Nanobody variants against a Pseudomonas DUF1652 domain-containing protein

Target sequence: MQTYLQAKRILEDSFAPYGCRCTLEADGSMTVQLLAPNSTDVELTVPKIPRQDWNSLRAVARLALELRQTLDLAILQKDRPASAMHQKAS

Starting nanobody: QVQLQESGGGLVQPGGSLRLSCAASGFTFSSYMMSWVRQAPGEGREWVSDISSEGDMTFYADSVKGRFTIARDNVKNTLYLLMDSLKSDDTAVYYCARENGSLPKDDDGGYDHWGQGTQVTVSS

Here is the predicted structure of the unmutated complex.
């Protein structure tokens, strides 16, 4: 319980001005929704994040960074709807 | 080929400051999350700090928070660690590491390339 509340707070602080809605699921996994600033529009939903991905400061830090990278890609794909975009850094 | 080269280590008194640099080449630096990881003599590797690819999100281990600052220059392809208020416990080899996008199972997991390291020694 304390681990979840700590992870939730870190994620919320990291994503301002985006809204960050965290839900602890019955199976112990976490769902994160990132919302457009000052909006109820959901930009990204990542369900079923296992506890090991947020059960320490290092894990939450890595999760936040990966969520941010995923969010940026999702925003780009909304702006380019006609083609699939696959980007891997070499 | 990916190359990471740390510099800026040295001998410093407690309370002193150092700036570490990591020169990156052989990849698109601005596309990668980067980390500093340190290893003290006879110990395992310890995560120090992470920075996002754009540089706008940073995280620190509790042991260094408030004293160390991670930064990057995506024009110069350089990662930095600004260390203030150094303590003897900060004595270690400091490594620049590129994150591979996988979550780590230990402090040296989740990285696909490492520098050779730079020694920081804090003693009076």
């Amino acid at each position: 319980m304390q681990t979840y509340l700590q992870a939730k707070r870190i994620l919320e602080d990291s994503f301002a001005p985006y809204g960050c809605r965290c839900t602890l699921e019955a199976d112990g996994s976490m769902t994160v929704q990132l919302l457009a600033p000052n909006s109820t529009d959901v930009e990204l939903t990542v369900p079923k994040i296992p506890r090991q991905d947020w059960n320490s400061l290092r894990a939450v830090a890595r999760l936040a960074l990966e969520l941010r990278q995923t969010l940026d890609l999702a925003i780009l794909q909304k702006d380019r709807p006609a083609s699939a975009m696959h980007q891997k850094a070499s | 080929q990916v190359q990471l080269q740390e510099s800026g280590g040295g001998l410093v008194q407690p309370g002193g400051s150092l700036r570490l640099s990591c020169a990156a080449s052989g990849f698109t630096f601005s596309s990668y999350m980067m980390s500093w990881v340190r290893q003290a003599p006879g110990e395992g590797r310890e995560w120090v700090s992470d920075i996002s690819s754009e540089g706008d999100m940073t995280f620190y281990a509790d042991s260094v928070k408030g004293r160390f600052t991670i930064a990057r220059d995506n024009v110069k392809n350089t990662l930095y660690l600004l260390m203030d208020s150094l303590k003897s416990d900060d004595t270690a080899v400091y490594y620049c590491a590129r994150e591979n996008g996988s979550l780590p199972k230990d402090d040296d997991g989740g990285y696909d390339h490492w520098g050779q390291g730079t020694q920081v020694t804090v003693s009076s």

The site on this DUF1652 protein was helical, with a hydrophobic patch (Phe15, Leu57, Ala61, Ala64, Leu65) beside Arg58, Arg62, Glu66 and Arg68. The starting binder covered the patch with CDR2 and framework Trp47, while CDR3 met target Arg58 and Arg62.

All structures were predicted, and the binding outcomes were computed from them rather than measured. Each trial mutated the parent, the best binder so far. Numbering is sequential along each chain, not by an antibody scheme.

1. Thr28 to Asp in CDR1 was paired with Tyr111 to Asp in CDR3. Thr28 had no steady contact, while Tyr111 lay against target Arg58 and hydrogen-bonded to it. Predicted affinity declined sharply. No reliable pose emerged; losing the tyrosine was the likelier cause, though it was not isolated.

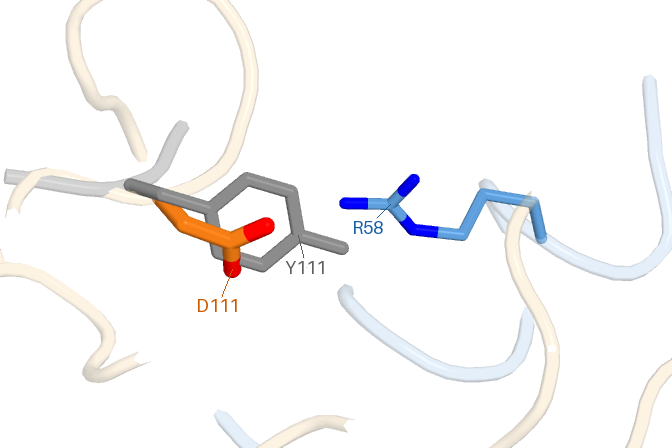
Tyr111 to Asp overlaid on the parent pose, with the old side chain gray, the new orange and target Arg58 blue. Each close-up shows one of several predicted models, with close polar atoms joined by dashes; the text follows the consensus of the predictions, so the two can differ.

2. Glu99 to Asp shortened a CDR3 residue that formed a salt bridge with target Arg62. The variant performed far worse than the parent in prediction. Its placement was uncertain, but with charge unchanged, reach probably mattered.

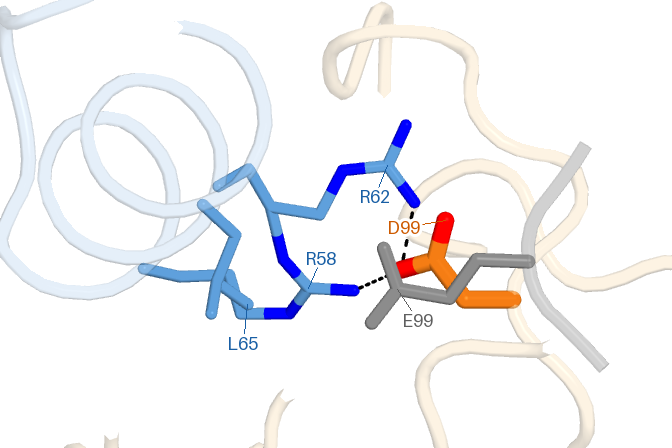
Glu99 to Asp, with target Arg58, Arg62 and Leu65.

3. Asp56 to Lys, Ser102 to Arg and Pro104 to Trp came together. Asp56 paired with target Arg68, while Ser102 made a backbone hydrogen bond to target Arg62 and Pro104 rested against it. The variant lost heavily on predicted affinity and had no dependable pose. New positive charges near arginines, or the bulky tryptophan, could have been responsible.

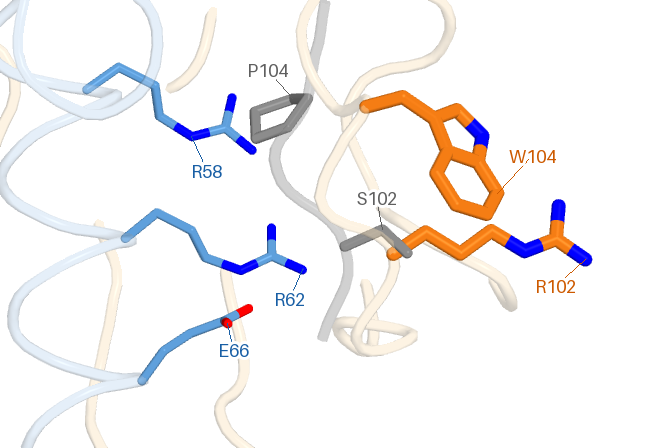
Pro104 to Trp and Ser102 to Arg on the parent pose, with target Arg58, Arg62 and Glu66.

4. Gly101 to Asn, Ser102 to Lys and Tyr111 to Asn altered CDR3. Gly101 grazed target Arg62 and Glu66; the others hydrogen-bonded to target Arg62 and Arg58, respectively. The variant was a weaker predicted binder. Without a trustworthy model, the cause remained open.

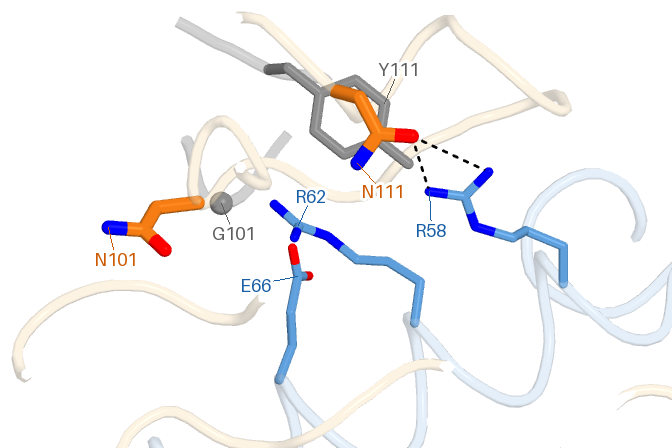
Tyr111 to Asn and Gly101 to Asn, with target Arg58, Arg62 and Glu66.

5. Ser52 to Val, Asn100 to Tyr and Tyr111 to Trp enlarged residues that, respectively, brushed target Leu65, hydrogen-bonded to Arg62 and held Arg58. Computed affinity fell steeply. The binder could not be placed reliably, perhaps because the larger rings disrupted hydrogen bonding to the arginines.

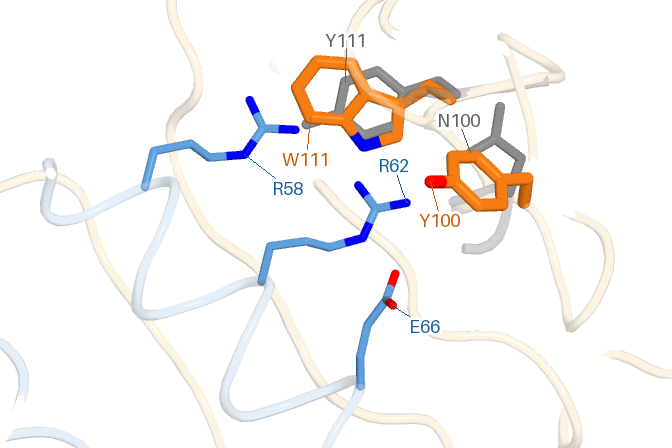
Asn100 to Tyr and Tyr111 to Trp on the parent pose, with target Arg58 and Arg62.

6. Met57 to Gln accompanied Ser102 to Glu. Met57, in CDR2, lay against target Ser14, Phe15, Ala64 and Arg68, and Ser102 bonded to target Arg62. The variant was predicted to perform far worse than the parent. No clear pose resulted. Polar glutamine may have suited the patch poorly, but its effect was not separated.

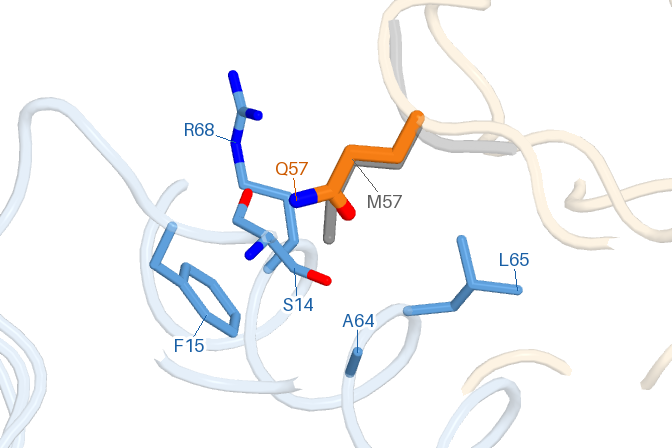
Met57 to Gln on the parent pose, with target Ser14, Phe15, Ala64 and Arg68.

7. Met57 to Leu and Pro104 to Ser changed residues touching the target's Phe15 patch and Arg62, respectively. The variant lost to the parent on modelled affinity. Its contacts were unresolved; altered packing or a looser CDR3 were both plausible.

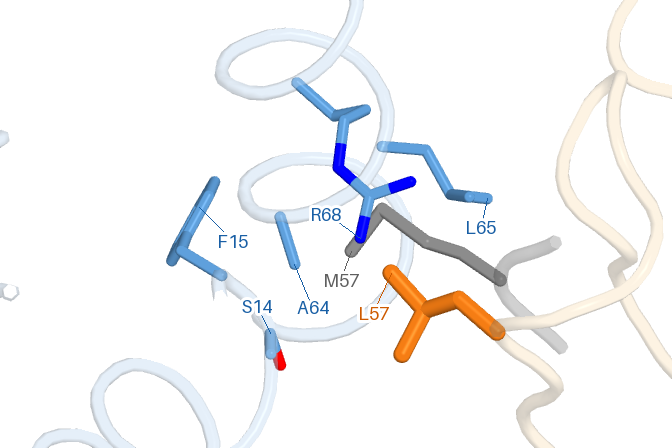
Met57 to Leu, with target Ser14, Phe15, Leu65 and Arg68.

8. Ser102 to Glu alone changed a residue with a backbone hydrogen bond to target Arg62. The variant was a much weaker predicted binder, with no settled pose. Repulsion from target Glu66 may have contributed, and this mutation could have sufficed to explain trial 6.

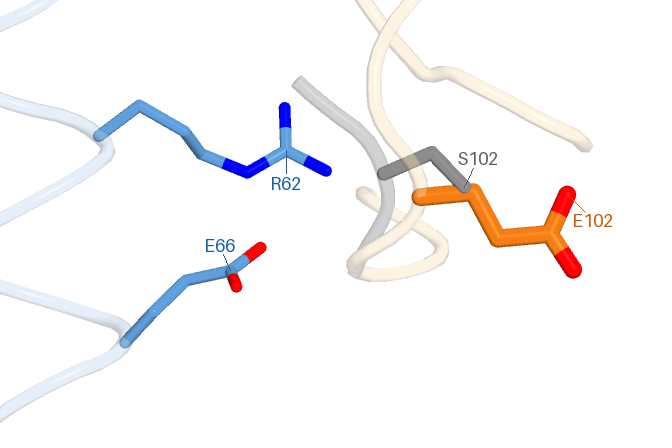
Ser102 to Glu on the parent pose, with target Arg62 and Glu66.

9. Tyr32 to Phe removed a hydroxyl from a CDR1 residue that skimmed target Ala89. Predicted affinity held steady, and the parent was kept. The new ring only brushed target Ser90, suggesting a peripheral position.

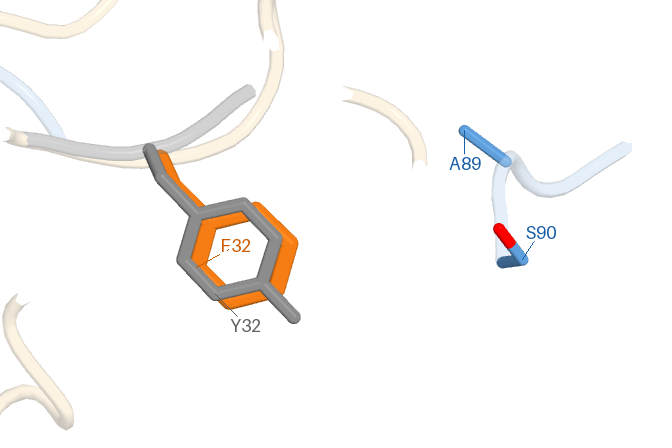
Tyr32 to Phe, with target Ala89 and Ser90.

10. Asp50 to Glu, Leu103 to Tyr and Tyr111 to Phe were combined. Asp50 contacted target Leu65, Leu103 grazed target Asp53, Arg62 and Leu63, and Tyr111 bonded to target Arg58. The variant performed far worse in the calculation. No firm pose distinguished added bulk from the missing hydroxyl as the cause.

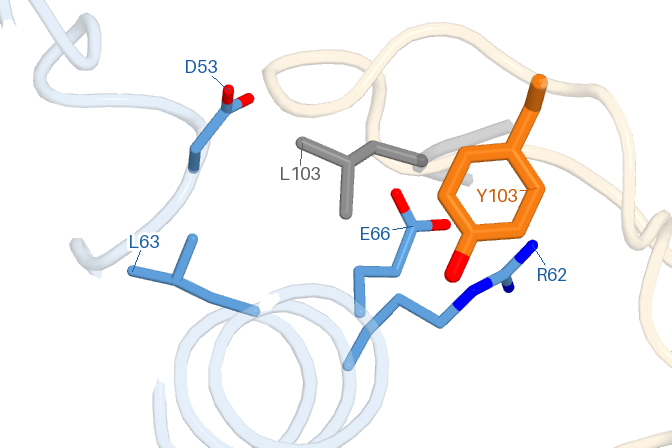
Leu103 to Tyr on the parent pose, with target Asp53, Arg62 and Leu63.

11. Ser31 to Met and Met57 to Val replaced a light contact with target Gln69 and the packing around target Phe15. The variant lost by a wide margin on predicted affinity. Its pose was unreliable; short, branched valine may have failed to reach the patch.

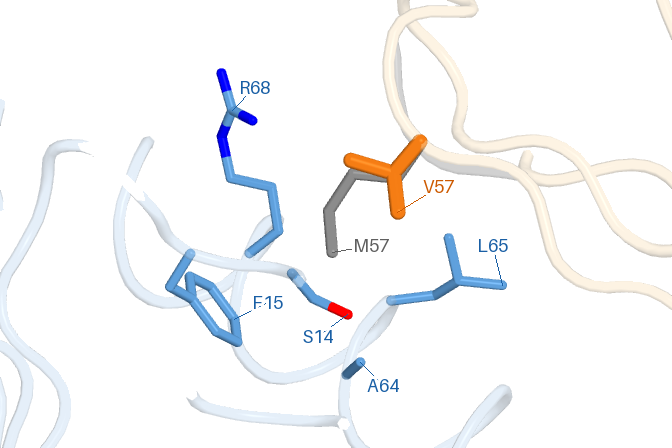
Met57 to Val on the parent pose, with target Ser14, Phe15 and Arg68.

12. Lys105 to Arg changed a CDR3 residue without a steady target contact. The variant was a much stronger predicted binder and became the parent. Arg105 only grazed target Arg62, so its contacts did not explain the gain.

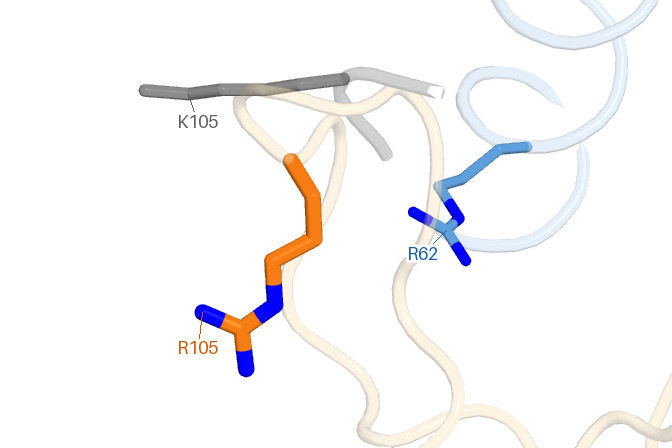
Lys105 to Arg near target Arg62, with the old binder overlaid on the new pose.

13. Gly101 to Leu added a side chain where CDR3 lightly touched target Glu66. Predicted affinity declined. Leu101 lay against target Arg62 and Glu66 and made a backbone hydrogen bond to Arg62, but binder Met57 left target Leu65 and binder Leu103 left target Glu66. The loop may have needed glycine's small size or flexibility.

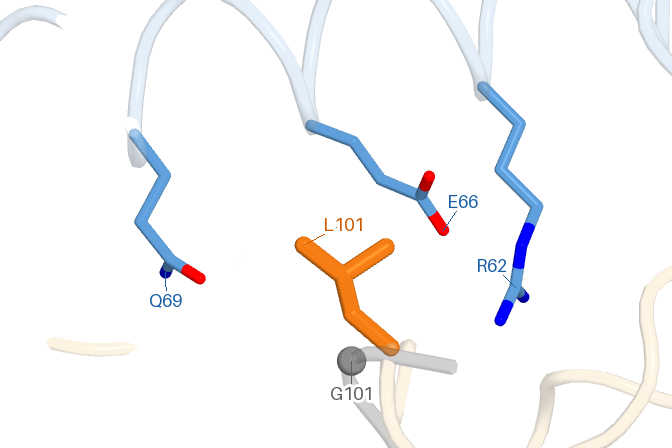
Gly101 to Leu, with target Arg62, Glu66 and Gln69.

14. Asp50 to Ser, Met57 to Leu and Ser102 to Asn came together. In this parent, Asp50 paired with target Arg58 and touched Leu65, Met57 spanned the patch, and Ser102 had no steady partner. The variant performed better in prediction, and all three mutations were carried forward. Ser50 hydrogen-bonded to target Arg58, Leu57 gave up target Phe15 and Ala64, and Asn102 brushed target Glu66. Binder Arg105 gained packing against target Arg62 and a hydrogen bond to the Ala59 backbone, and binder Asp107 paired with Arg62. CDR3 may have seated better, though no single mutation could be credited.

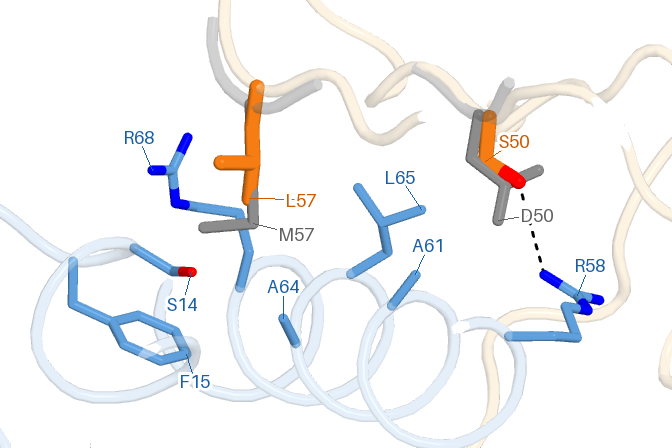
Met57 to Leu and Asp50 to Ser, with target Ser14, Phe15, Arg58, Leu65 and Arg68.

15. Met33 to Pro in CDR1 accompanied Leu57 to Met. Met33 contacted target Leu65, Glu66 and Gln69; binder Leu57 contacted target Ser14, Leu65 and Arg68. The variant won on predicted affinity and became the parent. Pro33 kept target Leu65 and Gln69, while Met57 traded Leu65 for Phe15. Binder Phe59 and Glu99 gained target Ser14 and Leu65, respectively. Methionine's reach, proline's rigidity or both may have helped.

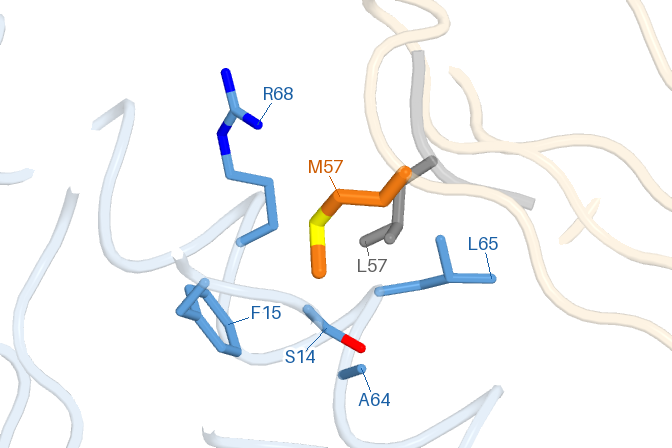
Leu57 to Met, with target Ser14, Phe15, Leu65 and Arg68.

16. Glu99 to Met replaced a residue that now paired with target Arg58 and touched Leu65. The variant was a weaker binder in the model. Met99 lay against target Arg62 and Leu65, but the salt bridge vanished and binder Tyr111 also released Arg58. Together with trial 2, this suggested that both charge and length mattered.

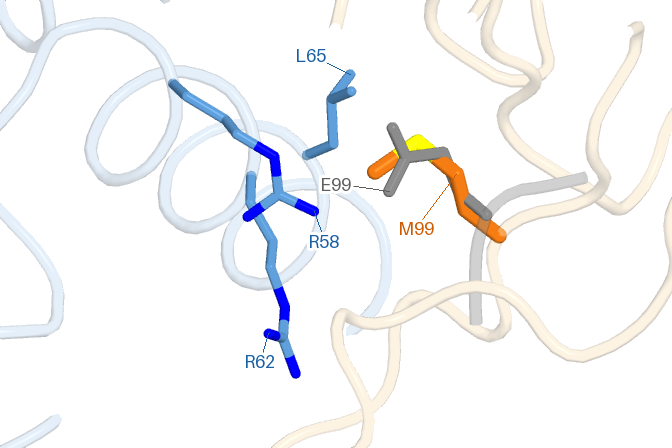
Glu99 to Met, with target Arg58, Arg62 and Leu65.

17. Ser52 to Phe and Met57 to His altered CDR2. Ser52 skimmed target Leu65, and Met57 covered target Ser14, Phe15 and Arg68. Predicted affinity held about steady, and the parent stayed. His57 kept only Ser14, whereas Phe52 covered target Ser14, Phe15, Ala64, Leu65 and Arg68. Binder Ser53 lost its hydrogen bond to target Gln69. The phenyl ring apparently took over methionine's role.

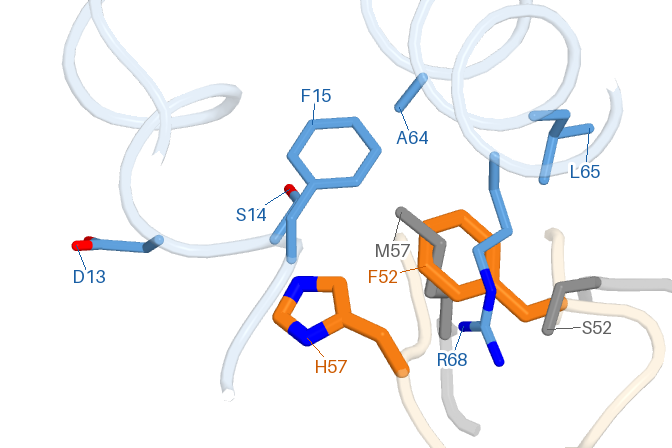
Ser52 to Phe and Met57 to His, with target Ser14, Phe15, Ala64, Leu65 and Arg68.

18. Ser50 to Val came with Gly109 to Trp. Both old residues grazed target Arg58, with Ser50 also near target Leu65 and Gly109 near target Arg62. The variant was predicted to perform far worse than the parent. Val50 met Leu65 and Trp109 made little contact, while binder Ser31, Pro33 and Ser53 all lost target Gln69. Added bulk may have shifted the binder.

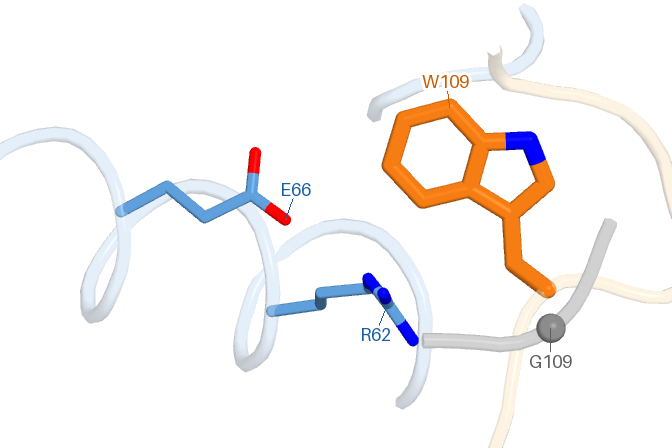
Gly109 to Trp, with target Arg62 and Glu66.

19. Met57 to Leu was paired with Gly101 to Leu. Met57 covered target Ser14, Phe15 and Arg68, and Gly101 brushed target Leu65, Glu66 and Gln69. The variant lost on computed affinity. Leu101 pressed against those three neighbors and target Arg62, but binder Leu57 missed Phe15, and binder Ser31, Pro33 and Ser53 released Gln69. As in trial 13, new contacts seemed to displace more useful ones.

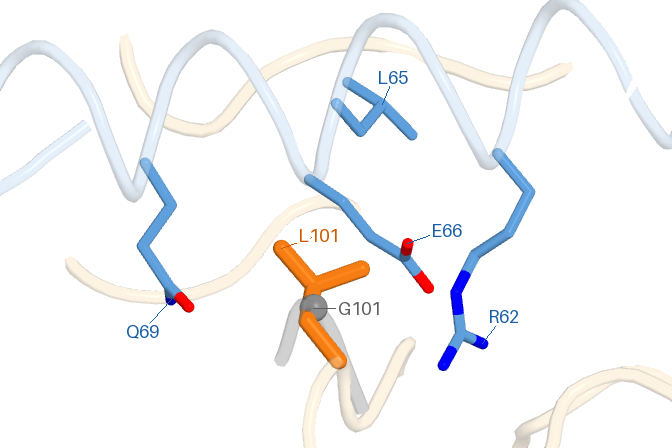
Gly101 to Leu, with target Arg62, Leu65, Glu66 and Gln69.

The best design came from trial 15 and was predicted to bind far better than the start. It carried Met33 to Pro, Asp50 to Ser, Ser102 to Asn and Lys105 to Arg.

Final nanobody: QVQLQESGGGLVQPGGSLRLSCAASGFTFSSYPMSWVRQAPGEGREWVSSISSEGDMTFYADSVKGRFTIARDNVKNTLYLLMDSLKSDDTAVYYCARENGNLPRDDDGGYDHWGQGTQVTVSS

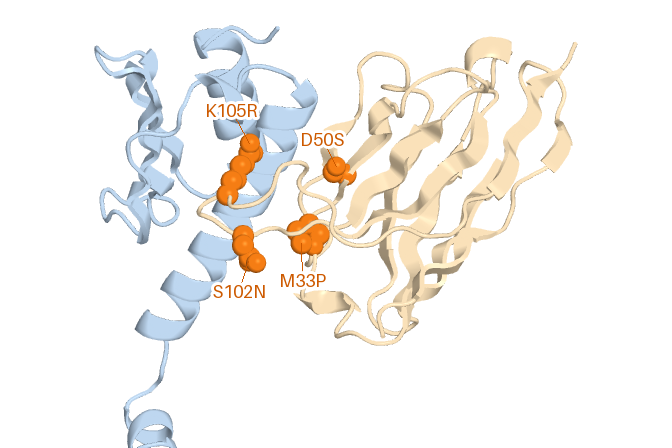
The final complex, with the target pale blue, the binder pale orange and side chains differing from the start as orange spheres.

The predictions favored hydrophobic cover for the target's patch, supplied by binder Trp47, Phe59, Pro33 and Met57, with Phe52 plus His57 a comparable alternative. They favored acidic partners for the target's arginines: Glu99 for Arg58, supported by Tyr111; Asp107 for Arg62; and Asp56 for Arg68. Arginine was preferred over lysine at binder position 105, where it finally bridged target Asp53 and Glu66 despite lying near Arg62. The binder's Ser31 backbone and Ser53 supplied hydrogen bonds to target Gln69.

The predictions disfavored shortening or neutralizing binder Glu99, leucine at 101 and glutamate at 102. Replacing Tyr111 or enlarging positions 50 and 109 also fared poorly, though only tested in combinations. Extra contacts brought no predicted benefit when the hold on target Arg58 or Gln69 was lost.